The target is a P-II family nitrogen regulator from Eubacteriales, and the binder is a 79-residue minibinder.

Target sequence: MKDTKYELLIVIANQGYSGLIMDAARSENAGGGTVIHAKGTGMERAEQFLGVSLAAEKEMVLIVIKREDKNRIMRAIMDQAGTASKARSVILSLPVTSTAGLRLLEDEEPEAGIEE

Starting binder: SEYSLYFPNGITVTIDESDFEKKGDYYERVQDSLDPSDPKTITYRLKPNDDGKTATLTIIISDKNGIELDRFSLELEKN

A model of the two together, with the target as the first chain:
Amino acid sequence: MKDTKYELLIVIANQGYSGLIMDAARSENAGGGTVIHAKGTGMERAEQFLGVSLAAEKEMVLIVIKREDKNRIMRAIMDQAGTASKARSVILSLPVTSTAGLRLLEDEEPEAGIEE
Amino acid sequence: SEYSLYFPNGITVTIDESDFEKKGDYYERVQDSLDPSDPKTITYRLKPNDDGKTATLTIIISDKNGIELDRFSLELEKN
Repeated sequence: MKDTKYELLIVIANQGYSGLIMDAARSENAGGGTVIHAKGTGMERAEQFLGVSLAAEKEMVLIVIKREDKNRIMRAIMDQAGTASKARSVILSLPVTSTAGLRLLEDEEPEAGIEE
Repeated sequence: SEYSLYFPNGITVTIDESDFEKKGDYYERVQDSLDPSDPKTITYRLKPNDDGKTATLTIIISDKNGIELDRFSLELEKN
């Protein structure tokens, strides 16, 4: 695994938890991601039928990562935002053949701040 | 064939049919989730659309008993 290869992580979670997912990914040096709203068409749990929960919209977080970092990043997300949390995140991955615009992975982080 | 997903922030990723198993007129990839406390099966279906310019990637999430929990779709552009 010496070549720089990339994967697309797709994290599907309850709405409101994309920040938690992104923080978990960044804790293991993930580059960038984006959030889109997903349309879920499957059956939710019986809670949906009781009117208490959550026909809530899901969020889909898309994160481009280096393949060598995949296991660490997926584990961080599972630990912080996995199924045991209210995020109920499901983590998916697909191989990526090519990418463009990945300057996020080249450390263009102009977050310089003076905190005093 | 290759298909591209365009992120709102300007990032583009490309996936290839070769990473899927051909099932006639669509392609399929199956994986299990890594969460042992709540195992799920994920099925990806990549199907070229009739316009010849796009494909639909459908993601189907099923529980350990094979019951579909959710289904999502993304539109990809053919390269």

The site is a largely hydrophobic sheet face, including target I12, M60, L62, V64, V90 and L92. It is bordered by the target's strand through T97–A100, helix residue M74 and the G40–E44 loop. All structures and binding effects here are computational predictions, with no experimental measurements behind them.

Each trial mutates the template, meaning the best design so far.

## Trial 1: L5N

L5N ranks far worse, and the starting design remains the template. Binder L5 only grazes target L8 and L62, yet with asparagine no reliable complex is predicted. So light a contact hardly explains this; the leucine may support the binder's own fold.

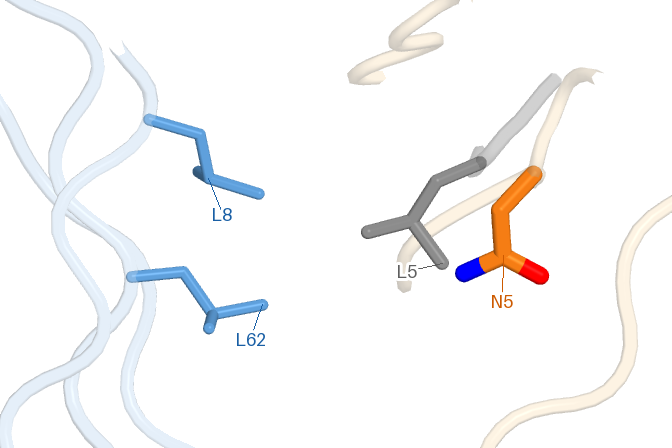
L5N beside target L8 and L62, with the old side chain gray, the new one orange and target residues blue. Each close-up shows one of several predicted models, with close polar atoms joined by dashes; only those that persist from model to model count as bonds in the text.

## Trial 2: Y44S

Y44S improves predicted binding and enters the template. The tyrosine packs against target L92 and L94 and hydrogen-bonds to the S93 backbone, whereas serine just brushes the leucines. Meanwhile binder V13 replaces F7 against target L8. Perhaps removing the bulky ring lets the surfaces settle together better.

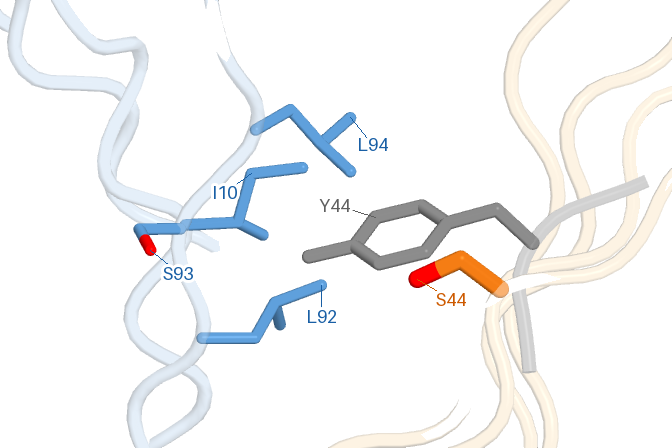
Y44S with target I10, L92, S93 and L94.

## Trial 3: G10M, T14Q, R29A, L74W

Together, G10M, T14Q, R29A and L74W rank worse. Binder Q14 keeps the backbone pairing with target T97 and S98 but loses threonine's additional hydrogen bond to S98, and A29 gives up target P95. The larger M10 and W74 find little new to touch. No single mutation can be blamed.

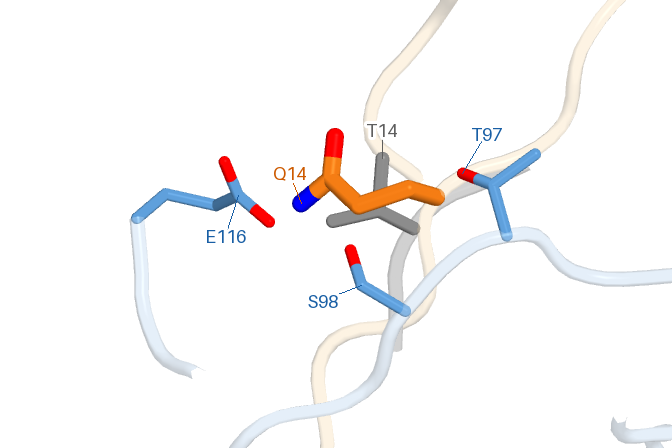
T14Q near target T97, S98 and E116.

## Trial 4: E2F, S18K, L34I, L74M

Predicted binding is essentially unchanged by E2F, S18K, L34I and L74M, so they are not kept. Binder F2 packs against target T97, I34 adds target I91 to its helix contacts, and M74 preserves the contact with target M60. Binder K18 makes no lasting contact. The extra packing brings no net benefit.

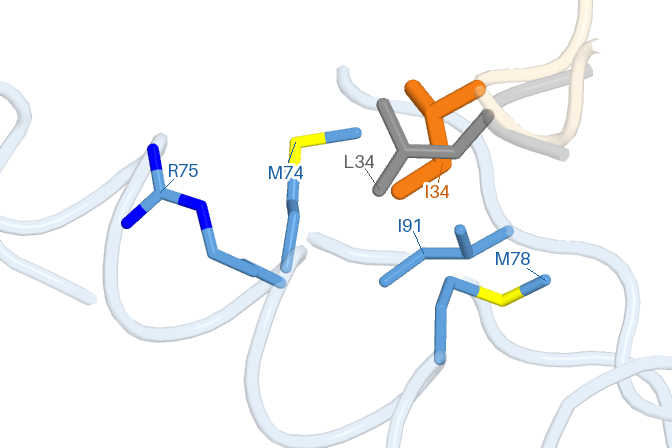
L34I with target M74, R75, M78 and I91.

## Trial 5: E2L, T12Q, D19S, Q31M

The combination of E2L, T12Q, D19S and Q31M ranks level with the template, which stays. Binder M31 still lies against target L92 but cannot make glutamine's hydrogen bond to the S93 backbone. Binder L2, Q12 and S19 inherit their predecessors' contacts, including the backbone pairing of position 12 with target A100.

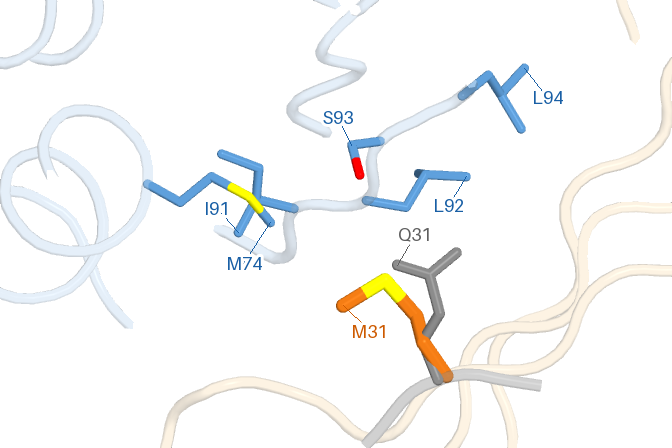
Q31M with target M74 and I91–L94.

## Trial 6: R71K

R71K leaves predicted binding about the same and is set aside. The arginine skims target G40 and T41, while the lysine forms a backbone hydrogen bond with T41. Arginine makes that bond in the starting design too, so it probably owes little to the side chain.

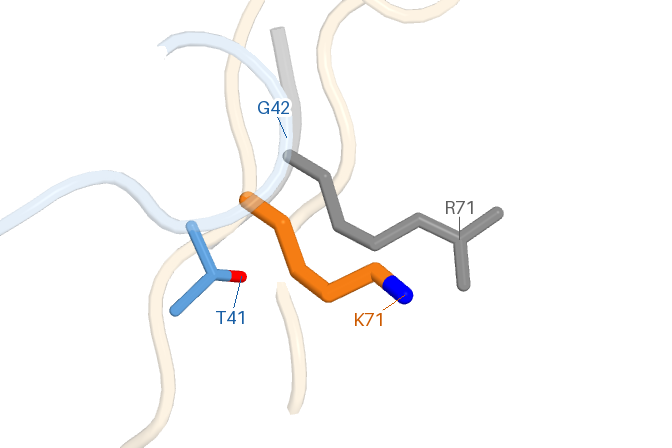
R71K beside target T41 and G42.

## Trial 7: E2Y, Q31E, I42V, L57E

With E2Y, Q31E, I42V and L57E, predicted binding is reduced. Binder Y2 gains packing on target T97, E31 adds a hydrogen bond to target S93, and V42 retains target V90 and L92. However, binder E57 puts a charge near target L92 and L94. Burying that carboxylate could be costly, though it is not tested alone.

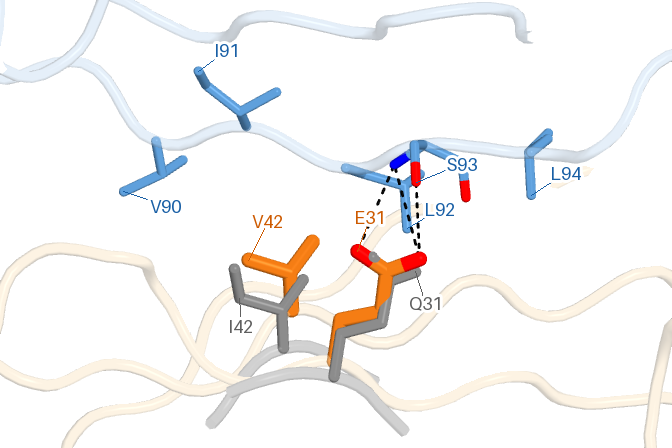
Q31E and I42V along target V90–L94.

## Trial 8: F72H

F72H ranks about the same, so phenylalanine stays. Both rings pack against target I12, K58 and M60, with histidine trading G40 for A38. This patch apparently tolerates a more polar ring that covers similar ground.

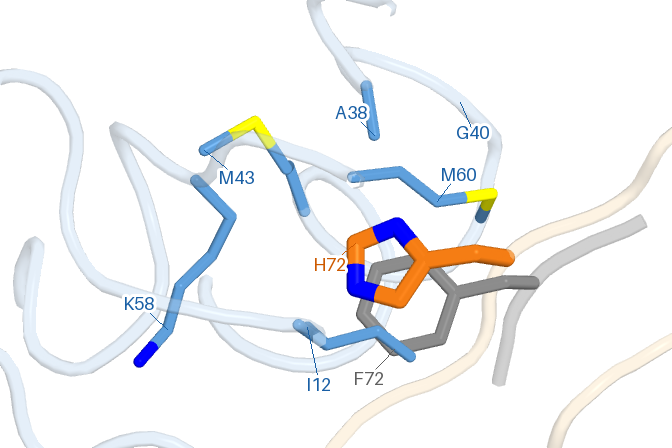
F72H among target I12, A38, G40, M43, K58 and M60.

## Trial 9: V13I, R29Q, I42D, F72D

The design carrying V13I, R29Q, I42D and F72D ranks worse. Binder I13 adds target V64, and Q29 exchanges packing on target P95 for a hydrogen bond to the S93 backbone. Binder D42 loses target V90, and D72 retains only M60. Short, charged side chains on this hydrophobic surface are the likeliest cause.

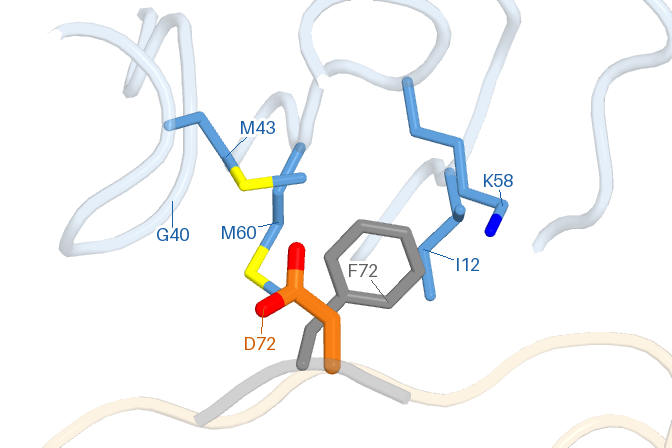
F72D with target I12, G40, M43, K58 and M60.

## Trial 10: I15Y

Predicted binding is reduced by I15Y. The isoleucine lightly touches target L94, P95 and T97, while tyrosine packs against L8, L94, P95 and V96. Binder V13 loses target L8 as binder F7 regains it. The ring may crowd its neighbours, as tyrosine possibly does at position 44.

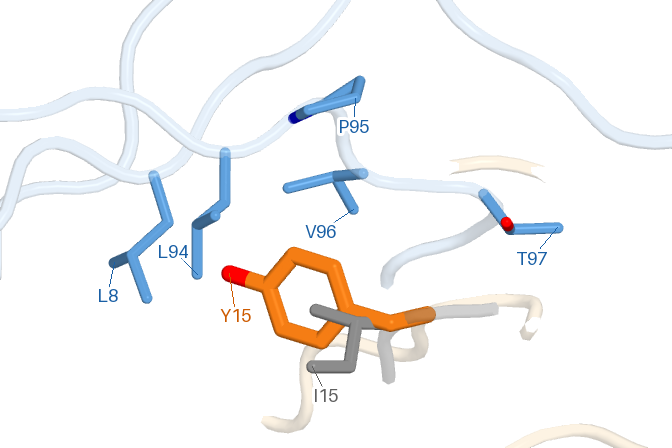
I15Y with target L8 and L94–T97.

## Trial 11: V13I, D70H, F72I, L74Y

V13I, D70H, F72I and L74Y together reduce predicted binding. Binder I13 again reaches target V64, and H70 hydrogen-bonds to target E44 and packs against K58. But binder I72 loses target G40 and K58, and Y74 leaves M60, only grazing I36. Thinner coverage around M60 may outweigh the gains.

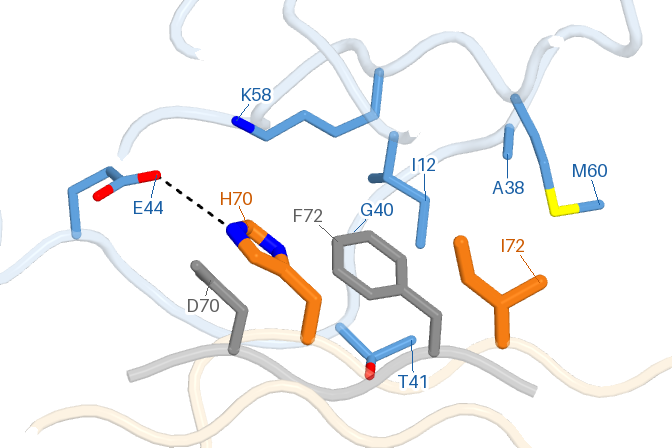
F72I and D70H with target I12, A38, G40, T41, E44, K58 and M60.

## Trial 12: D19E

D19E makes no real difference to predicted binding and is not adopted. Either acid rests against target P95. A few contacts appear elsewhere, but the longer side chain itself finds no new partner.

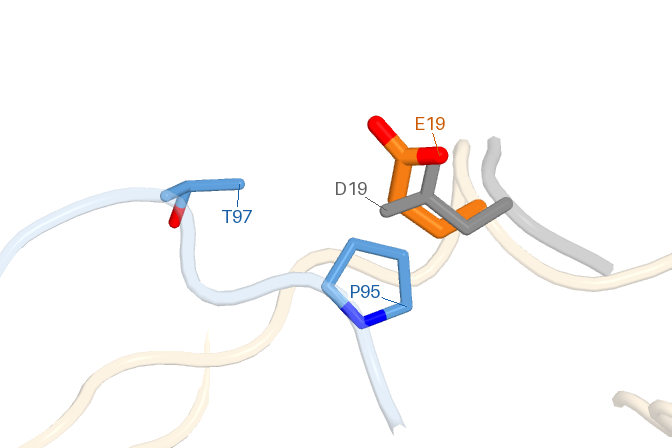
D19E beside target P95 and T97.

## Trial 13: E2G, T12V, T14V, D63N

E2G, T12V, T14V and D63N rank better, and all are carried forward. Both binder valines preserve the backbone pairing with the target strand. V12 adds a backbone hydrogen bond to target T99, while V14 loses threonine's extra bond to S98. Binder V13, I15 and D16 gain packing on target V64, L94 and T97, respectively.

Valine favors strand geometry and may steady this edge. Binder G2 and N63 have no persistent target contacts, but each removes a negative charge, so the credit cannot be assigned.

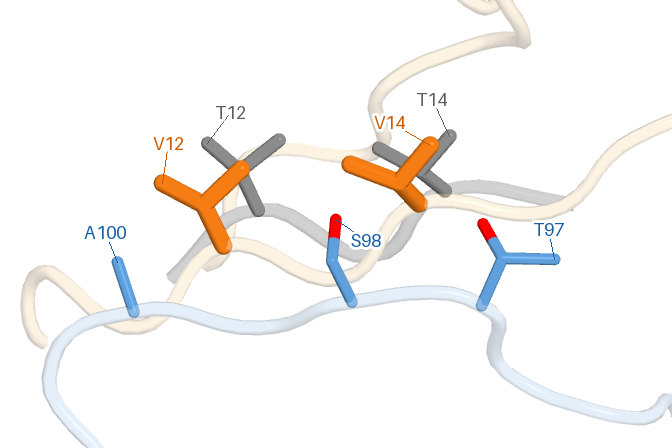
T14V and T12V alongside target T97, S98 and A100.

## Trial 14: I11V

Against the new template, I11V leaves predicted binding effectively unchanged and is dropped. The isoleucine packs against target L102 and L105, the valine against L104 and L105. Either branched hydrophobic residue seems to suit these leucines.

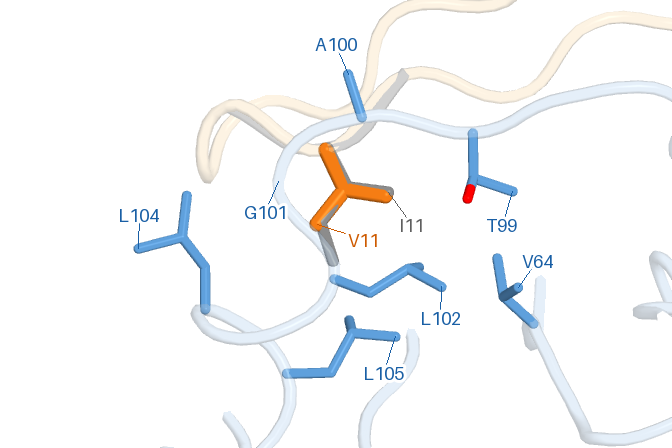
I11V with target V64, T99–L102, L104 and L105.

## Trial 15: P8K, V14Y, S44D, L69I

The set P8K, V14Y, S44D and L69I ranks worse. Binder Y14 keeps the strand pairing and reaches target T99, but loses an additional backbone bond to T97. Binder D44 presses a charge against target L94, while I15 and D16 lose their recently gained packing. Binder K8 leaves target T34, and I69 stays peripheral. Either the ring or the acid could be disturbing the strand edge.

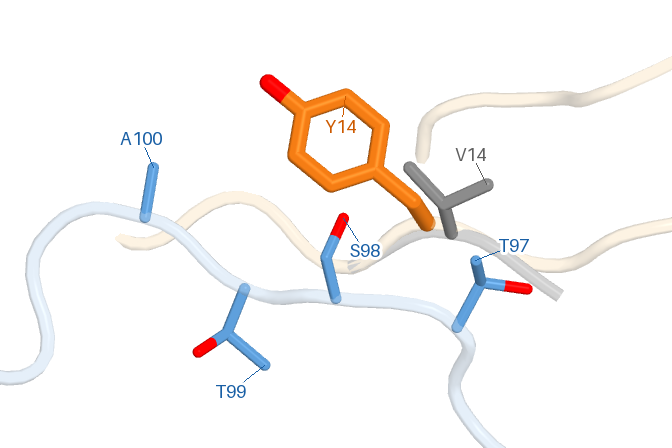
V14Y along target T97–A100.

## Trial 16: R29L, L34R, D38H, F72M

Predicted binding holds steady with R29L, L34R, D38H and F72M, and the template stays. Binder M72 covers target I12, K58 and M60, as phenylalanine does. Binder R34 hydrogen-bonds to target N71 but approaches the positive K70. Binder L29 loses target S93 and P95, while H38 adds target A84. Gains and losses may cancel.

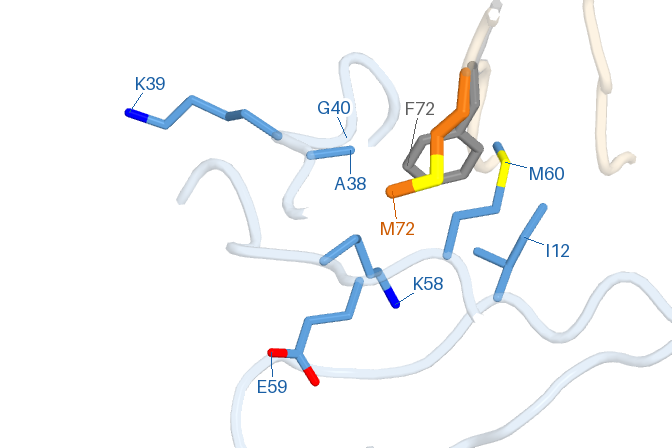
F72M with target I12, A38–G40 and K58–M60.

## Trial 17: D70E

D70E ranks about even with the template and is not retained. The aspartate sits near the negative target E44, whereas glutamate forms a salt bridge with target K58. That looks favorable, but water may screen these charges enough to blunt the effect.

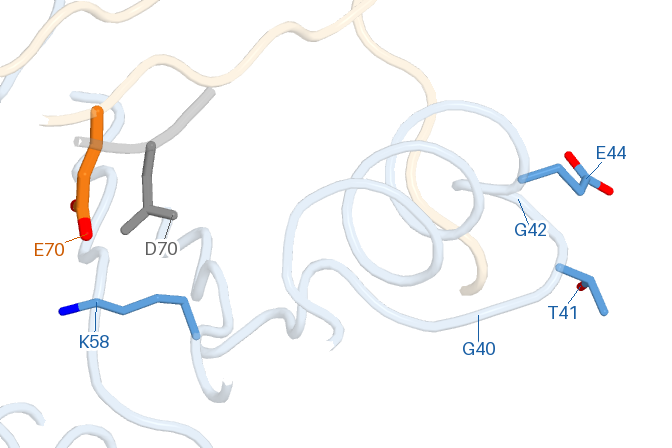
D70E near target G40–G42, E44 and K58.

## Trial 18: E77I

With E77I, predicted binding is practically unchanged, and the template stands. Neither side chain makes a sustained contact with the target, which probably explains the indifference.

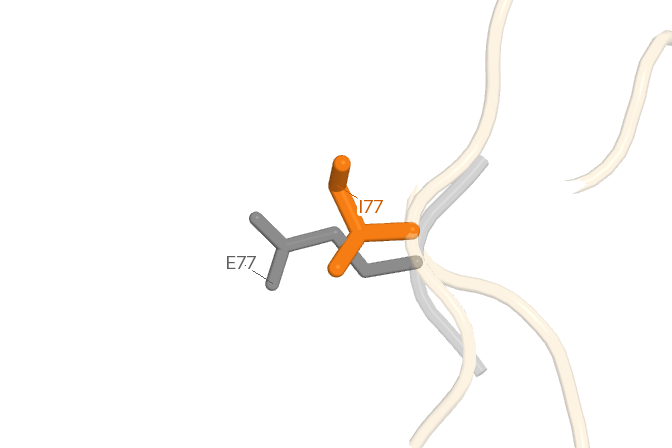
E77I, with no target residue close enough to be drawn.

## The resulting design

The best design comes from trial 13 and carries E2G, T12V, T14V, Y44S and D63N. It ranks far better than the start, and its interface is predicted with confidence.

Final sequence: SGYSLYFPNGIVVVIDESDFEKKGDYYERVQDSLDPSDPKTITSRLKPNDDGKTATLTIIISNKNGIELDRFSLELEKN

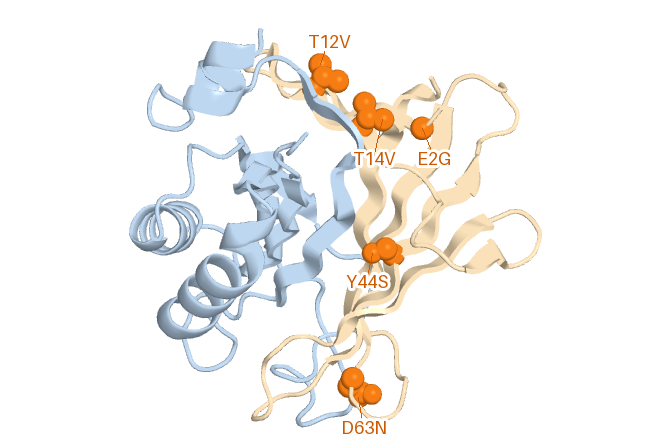
The final complex, with the target pale blue, the binder pale orange and side chains that differ from the start as orange spheres.

## What this target wants

The predictions favor a binder strand that pairs through its backbone with target T97–A100. Valines at binder positions 12 and 14 suit this arrangement, although they only enter alongside other mutations.

Hydrophobic side chains carry much of the remaining modelled interface. Binder F7 and V13 meet target V64, I11 meets the leucines around target L105, and binder I42, I59 and I61 cover target V90 and L92. Binder F72 and L74 cover target M60. At position 72, histidine and methionine appear acceptable, perhaps because they also reach target I12 and K58.

Near target L94, the predictions favor modest size, with serine at binder position 44 and isoleucine at 15 both outranking tyrosine. They also favor keeping binder L5 despite its light contacts. Acids at binder positions 42, 44, 57 and 72, and large rings at 14 and 74, look best avoided, though that evidence comes only from combined mutations. An extra hydrogen bond or salt bridge at the rim does not by itself promise better predicted binding.